# Substitutions in a minibinder against an HMA domain-containing protein

The target was an HMA domain-containing protein from Bacteroidota.

Target sequence: MRIPIYILLLLMSLSTTAQISKIEIQATGLTCSMCSNAINKQLKSLSDVENVTTDLNTNTFVVFLKPNNTFTPKTFKDSVEKAGFFIGTMVVTLDNSYLQSNTNQFIALEDKTVTSSNEAAIRILDKGYVTQKEYKKLQKKYAKVASYSGVNEEVYHYKFNN

Starting binder sequence: SEFEHLMRELRFTEGMTRRVIAARPTRAEAMEMIQSALRVLREILEEAREVSPEEQREVRREIRRILRLLRRLLRQIQQ

Modelled complex:
């Protein structure tokens, strides 16, 4: 009876949310109070955002998410860009077991030992998640990593934050 | 391409400048916007050194459009 195994595998693949609990974004570009307010409003308009804290001086936003959300790093990249800004730094806090079980979706670019804590903080290094200047350097550094071409928006390359 | 990235940054800067103008900002808010936009435009101009001369002319043309908006904003708060 092989059919139950295929159904089980399908159900496992349908359960693909990263369980992101927090996203820390430093936006590049404009740093005025009205500029930061535009980003804040855009982020708060997302359905599963619980809270946003803002540091005007660094143009940094800490976004706290409701449990069981289906958000991805791309959700926030698109939201920030819709507000008229670019991401300089994105740090994602997500379920460590999900991160370790989904290495086809989240690919570590730097050697780091796996932590035992329940959550991991990772810095996204793909095009659009770092400055253009930094991305040019990363492209050269990781030229031998075929997935790091920026062609597949469903795959995220990262390093552990700290 | 690098040129397309620079033009996208310029269009976003222009859009935000127009939104600030329309919002009837305080003097402090307007000055924050002007100072920030000038910093961004300087950074874009520096990055543009790597694109073709024809592309550099287009970048400078868009920068001049944004500078006109910033002068409008500055006049608005000088009364």
């Amino acid at each position: 009876m092989r059919i139950p195994i295929y159904i089980l595998l399908l159900l496992m693949s349908l359960s693909t949310t990263a369980q992101i609990s927090k996203i820390e974004i430093q936006a590049t570009g404009l740093t005025c109070s009205m500029c930061s307010n535009a980003i804040n409003k855009q982020l708060k308009s997302l359905s599963d955002v619980e809270n946003v804290t803002t540091d005007l001086n660094t143009n940094t936003f800490v976004v706290f998410l409701k449990p069981n959300n289906t958000f991805t790093p791309k959700t926030f990249k698109d939201s920030v860009e819709k507000a008229g800004f670019f991401i300089g730094t994105m740090v994602v806090t997500l379920d460590n077991s999900y991160l370790q079980s989904n290495t086809n979706q989240f690919i570590a670019l730097e050697d780091k030992t796996v932590t035992s804590s329940n959550e991991a903080a990772i810095r996204i290094l793909d095009k659009g998640y770092v400055t253009q200047k930094e991305y040019k350097k990363l492209q050269k550094k990781y030229a031998k990593v075929a997935s790091y071409s920026g062609v597949n928006e469903e795959v995220y390359h990262y390093k552990f934050n700290n | 391409s690098e040129f397309e990235h620079l033009m996208r940054e310029l269009r976003f800067t222009e859009g935000m400048t127009r939104r600030v103008i329309a919002a009837r900002p305080t003097r402090a808010e307007a000055m924050e916007m002007i100072q920030s936009a000038l910093r961004v435009l300087r950074e874009i101009l520096e990055e543009a050194r790597e694109v073709s001369p024809e592309e550099q002319r287009e970048v400078r043309r868009e920068i001049r459009r944004i500078l006109r908006l910033l002068r409008r904003l500055l006049r608005q708060i000088q009364q």

All structures and binding outcomes here were predicted by a model rather than measured.

## 1. E29Q+E50D

The computed binding call for E29Q+E50D was no real change from the starting design, which remained the baseline. Both positions lay on the binder's second helix. Q29 rested against target M34 just as E29 had, suggesting that this contact did not need a charge. The shorter D50 gave up the salt bridge that E50 had made with target K136. Since the pair was tolerated, that bridge probably contributed little, as is common for ion pairs exposed to water.

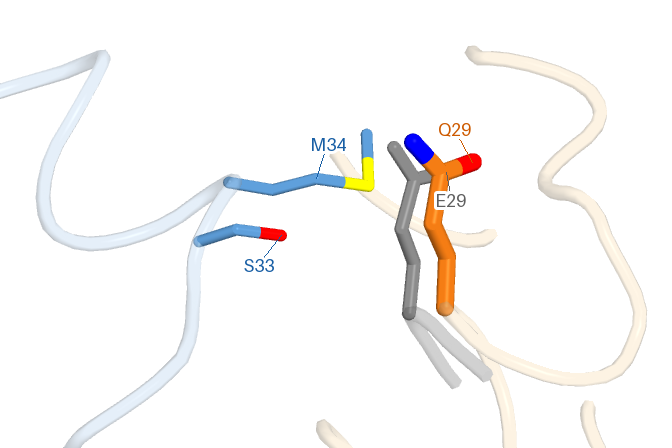
E29Q beside target S33 and M34, with the old side chain in gray, the new one in orange and target residues in blue. Throughout, dashed lines are the polar contacts of just the one model drawn; the text counts only contacts that most of the models share.

## 2. H5N+E32G

Here's what H5N+E32G did to this binder: it lowered predicted affinity, so neither substitution was kept. On the first helix, H5 had leaned on target Q132, whereas N5 only grazed target F86. On the second, E32 had packed against target C32 and hydrogen-bonded to both the backbone and side chain of target S33. Glycine kept only a faint contact with C32, and it also tends to destabilize helices. The missing hydrogen bonds were a plausible cause, although H5N may have contributed.

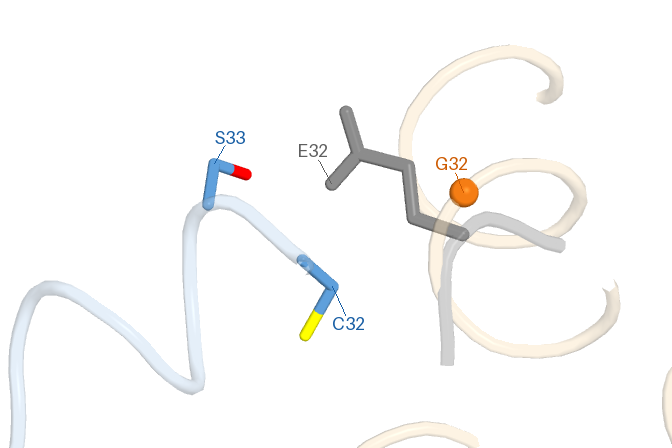
E32G with target C32 and S33.

## 3. M16I+S36T

The modelled grip of the M16I+S36T mutant neither tightened nor loosened appreciably, and the baseline stood. M16, on the first helix, had reached target L30, C35 and F85, and isoleucine kept the first two. On the second helix, T36 still met target L30 but lacked the serine's hydrogen bonds to target T31.

Nearby, binder F12 picked up target I39, binder R19 picked up target Q42, and binder M33 traded target L30 for C35. These adjustments may have offset the losses.

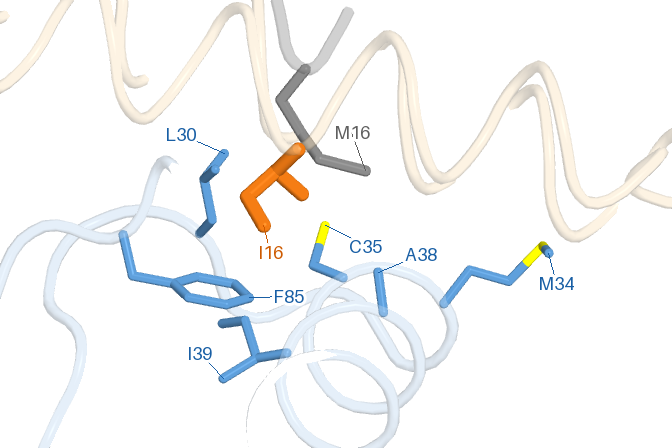
M16I among target L30, M34, C35, A38, I39 and F85.

## 4. F12L

What happened to predicted binding with F12L was that it went up, making this mutant the new baseline. Leucine at this first-helix position lay against target G84 and F86, the same partners phenylalanine had, while neighboring binder T13 gained a contact with target L30. Because glycine has no side chain, a helix can approach closely at G84. A smaller residue may have let the binder settle more comfortably there than the rigid ring allowed.

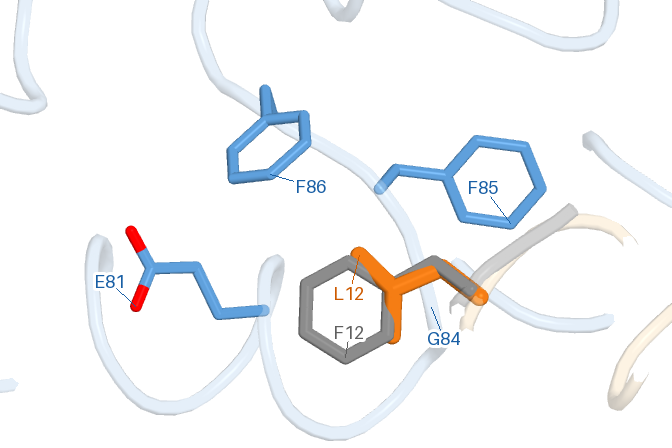
F12L facing target E81, G84, F85 and F86.

## 5. E9D+L12M

The E9D+L12M mutant was predicted to bind about as tightly as the baseline and was not carried forward. Shortening E9 to aspartate left this first-helix position only brushing target F86. One turn along, M12 kept the leucine's contacts with target G84 and F86 and added F85, while binder H5 lost a contact with F86. The substitutions may have cancelled out, or each may have mattered little.

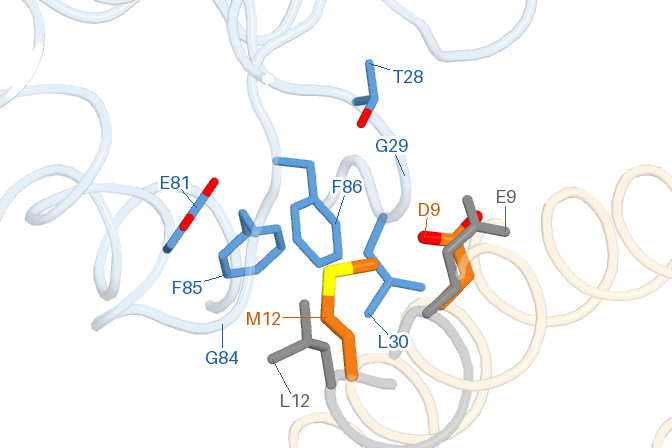
L12M and E9D with target residues including G84, F85 and F86.

## 6. L12A+E32D

Taken as a whole, the L12A+E32D mutant was expected to bind more tightly than the baseline, and it took over that role. Despite its size, A12 still contacted target G84 and F86. D32 likewise preserved the glutamate's packing against target C32 and its hydrogen bonds to target S33. Binder M33 gained contact with target C32, and binder H5 came away from target F86.

Shorter side chains doing the same jobs may have allowed a closer fit, and aspartate has less flexibility to give up on binding than glutamate. Neither substitution was tested alone, so the credit belonged to the pair.

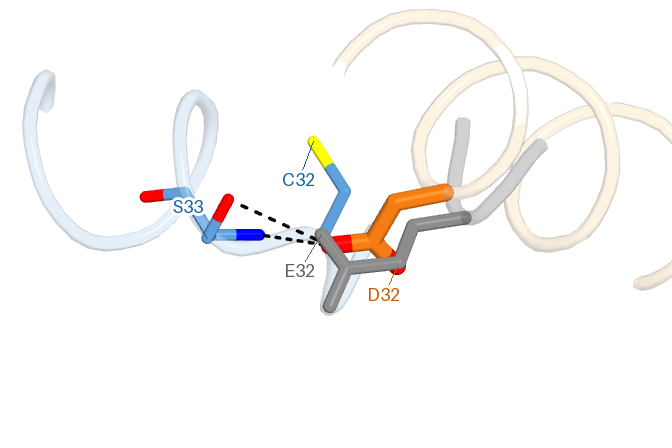
E32D next to target C32 and S33.

## 7. T13V+M16E

The computed binding call for T13V+M16E was a loss, and the baseline stayed. Both substitutions were on the first helix, where V13 touched target L30 as threonine had. M16 had been sitting among target L30, M34, C35, A38 and F85. Glutamate lost M34 and A38, and binder R19 lost its hydrogen bond to the backbone of target A83. The likelier culprit was M16E, since a carboxylate pays heavily for shedding water in such nonpolar surroundings.

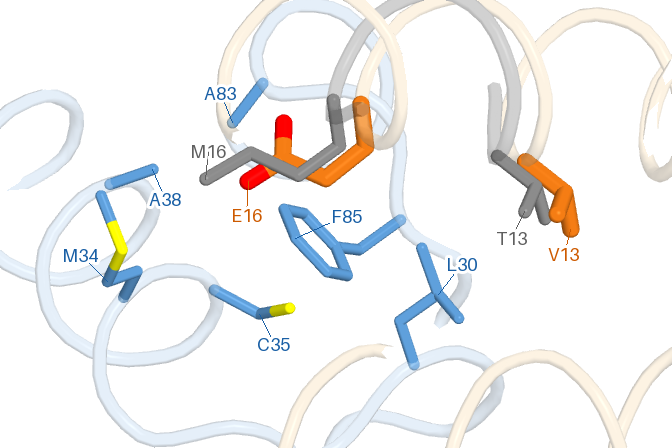
M16E and T13V with target L30, M34, C35, A38, A83 and F85.

## 8. D32A

Here's what D32A did: it lowered predicted affinity, so aspartate was retained. Alanine could not make the aspartate's hydrogen bonds to the backbone and side chain of target S33, and it scarcely reached target C32. This single substitution gave cleaner evidence than the earlier glycine mutant. Alanine suits helices well, so the loss pointed to the missing interactions at the start of the target's helix, where a carboxylate can accept hydrogen bonds from exposed backbone amides.

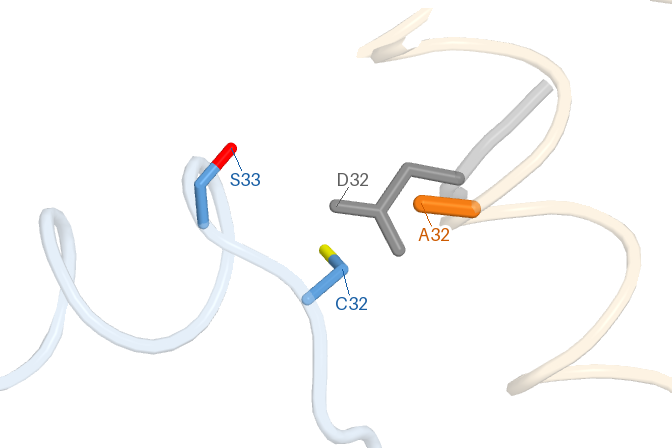
D32A alongside target C32 and S33.

## 9. A23L+V40L

The modelled grip of the A23L+V40L mutant loosened, and it was set aside. Late in the first helix, L23 made fuller contact with target M34, which alanine had only skimmed. On the second helix, L40 met target G29 and L30 as valine had. However, binder M16 lost its contact with target M34, and binder R39 lost a hydrogen bond to the backbone of target G29. The added bulk at either site may have displaced useful neighbors.

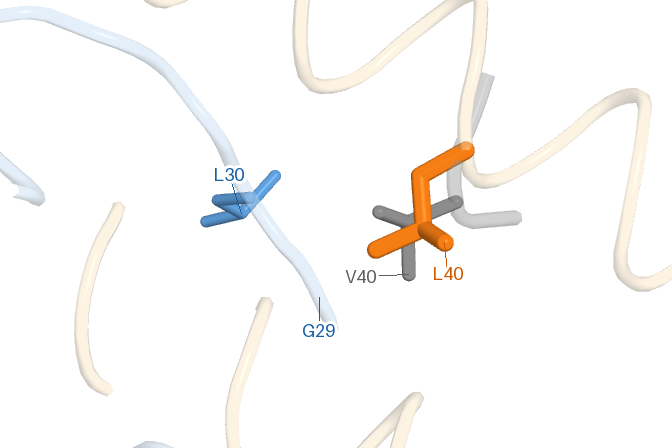
V40L against target G29 and L30.

## 10. M16F+M33F

With M16F+M33F, predicted binding went up, and both substitutions entered the baseline. F16 contacted the same target residues as methionine had: L30, M34, C35, A38 and F85. Across on the second helix, F33 kept target L30 and C32. Binder P25, in the loop between the helices, gained a contact with target M34.

With the partners so similar, the benefit may have come from rigid rings filling this hydrophobic patch better than flexible methionines. How much each ring contributed was not resolved.

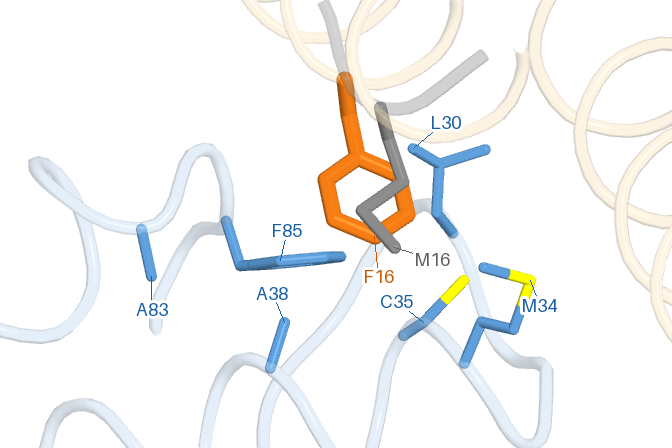
M16F amid target L30, M34, C35, A38, A83 and F85.

## 11. F33Y

The F33Y mutant was computed to bind about as tightly as the baseline, so phenylalanine stayed. Tyrosine held on to target L30 and C32 and also reached C35, while binder E9 lost its contact with target F86. The site apparently had room for a hydroxyl on the ring, but that group made no hydrogen bond to the target and brought no evident advantage.

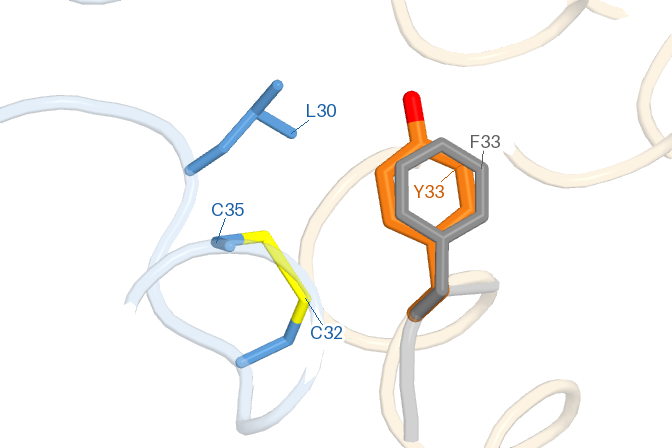
F33Y near target L30, C32 and C35.

## 12. E2Y+F16W

Taken as a whole, the E2Y+F16W mutant was expected to bind less tightly than the baseline and was dropped. Near the binder's N terminus, Y2 replaced a salt bridge to target K136 with packing against target Q132 and K136. W16 kept target L30, A38 and F85 but lost M34 and C35.

The tryptophan hydrogen-bonded to the backbone of target A83, while binder R19 lost its own bond there and binder P25 left target M34. New contacts from binder F33 to target C35 and binder S36 to target T31 did not compensate. The larger ring may have fitted awkwardly, though E2Y could also have been costly.

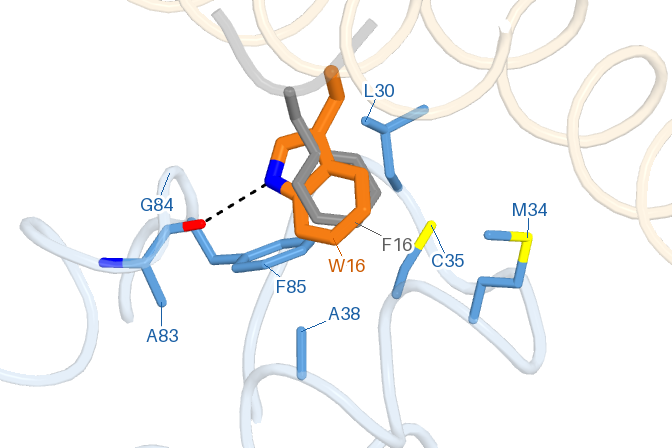
F16W with target L30, M34, C35, A38, A83, G84 and F85.

## 13. F16L+F33Y

The computed binding call for F16L+F33Y was a large loss, leaving the baseline in place. L16 reached only target L30 and F85, giving up M34, C35 and A38 on the target's helix. Y33 contacted target L30, C32 and C35, as it had when tolerated alone. That pointed to F16L, at least in this combination. Leucine was hydrophobic but probably too small to span the patch that phenylalanine covered.

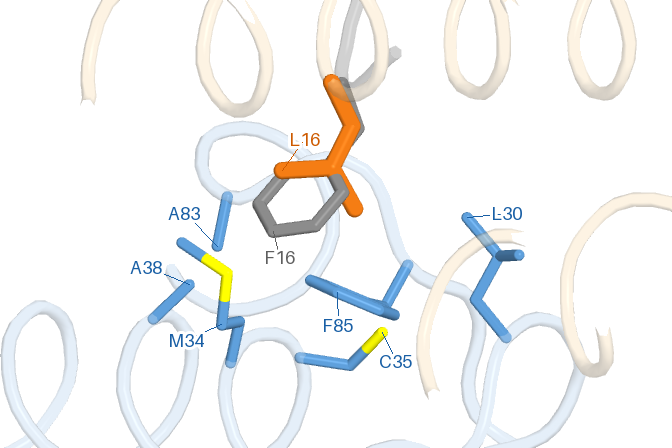
F16L among target L30, M34, C35, A38, A83 and F85.

## 14. F16W+V40K

Here's what F16W+V40K did: it sharply lowered predicted affinity, and neither substitution was kept. This time W16 retained all the phenylalanine's partners, adding target G84 and a hydrogen bond to the backbone of target A83. Binder F33 also gained target C35. K40, however, kept target G29 but lost the valine's contact with L30.

Putting a charge beside that leucine may have been expensive. Tryptophan could not be cleared either, since both mutants containing it fared worse, and extra contacts can reflect crowding.

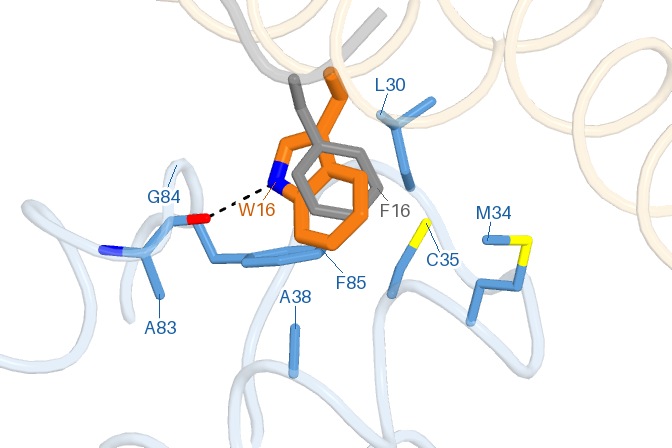
F16W beside target L30, M34, C35, A38, A83, G84 and F85.

## 15. V20S+F33V

The modelled grip of the V20S+F33V mutant loosened greatly, so the baseline held. On the first helix, V20 had rested on target M34, which the small, polar serine hardly reached. V33 contacted target M34 instead of the ring's partners, L30 and C32, and binder F16 lost target A38. Shrinking both side chains probably left the hydrophobic center of the interface poorly filled, although their shares of the loss could not be separated.

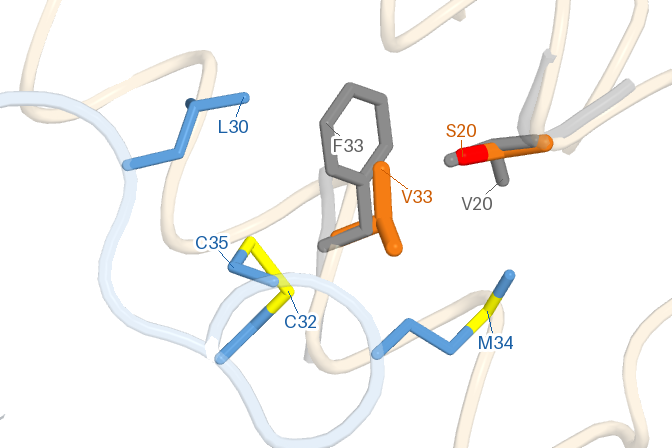
F33V and V20S with target L30, C32, M34 and C35.

## 16. R19Y+E29F

With R19Y+E29F, predicted binding went down steeply, and the mutant was not kept. In the baseline, R19 on the first helix had hydrogen-bonded to the backbone of target A83, and E29 on the second had lain against target M34. The mutant could not be placed reliably on the target, so there were no trustworthy new contacts to explain the result or to implicate one substitution over the other.

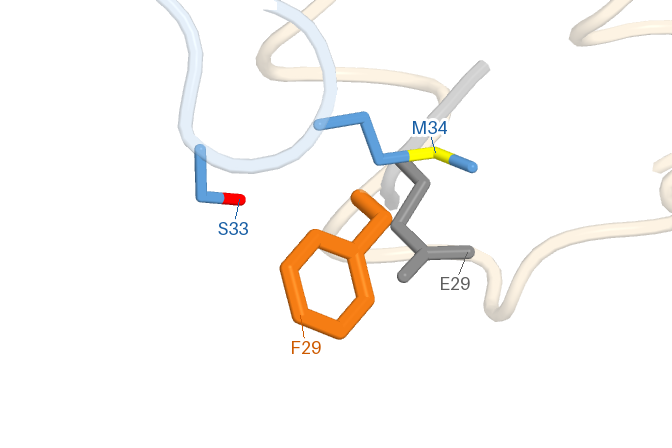
E29F with target S33 and M34.

## The best design and what this target wants

The best design was mutant 10, which was predicted to bind far better than the starting sequence. It carried F12A+M16F+E32D+M33F, with position 12 having passed through leucine.

Final binder sequence: SEFEHLMRELRATEGFTRRVIAARPTRAEAMDFIQSALRVLREILEEAREVSPEEQREVRREIRRILRLLRRLLRQIQQ

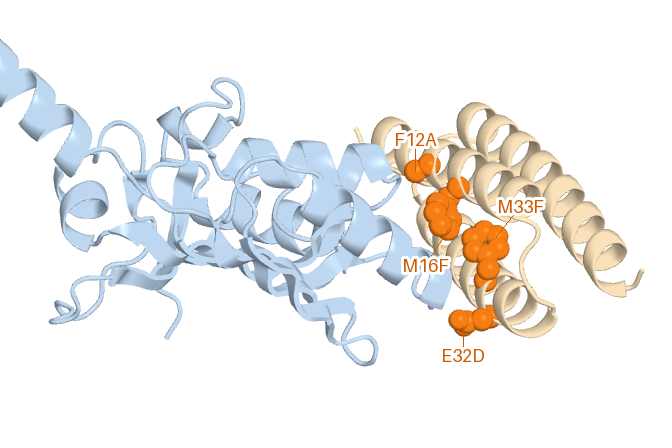
The final complex, with the target in pale blue, the binder in pale orange and the side chains that differ from the start as orange spheres.

The predictions favored a well-filled hydrophobic center over target L30, C32, M34, C35, A38 and F85. That meant phenylalanine at binder position 16 and phenylalanine or tyrosine at 33, flanked by valines at 20 and 40. Beside this center, they favored a carboxylate at binder position 32 to hydrogen-bond with target S33, supplied by aspartate in the best design. At binder position 12, facing target G84 and F86, they preferred something smaller than phenylalanine, and alanine was enough.

The best design also kept binder R19 bonded to the backbone of target A83, although that bond's value was never isolated. The salt bridge from binder E50 and the hydrogen bonds from binder S36 looked more dispensable in the pairs tested.

The clearest thing to avoid was stripping the hydrogen-bonding side chain from binder position 32. With the caution that they were tested in pairs, the predictions also disfavored charge at binder positions 16 or 40, leucine or tryptophan in place of F16, smaller residues at 20 and 33, extra bulk at 23 and 40, and aromatic rings at 19 and 29.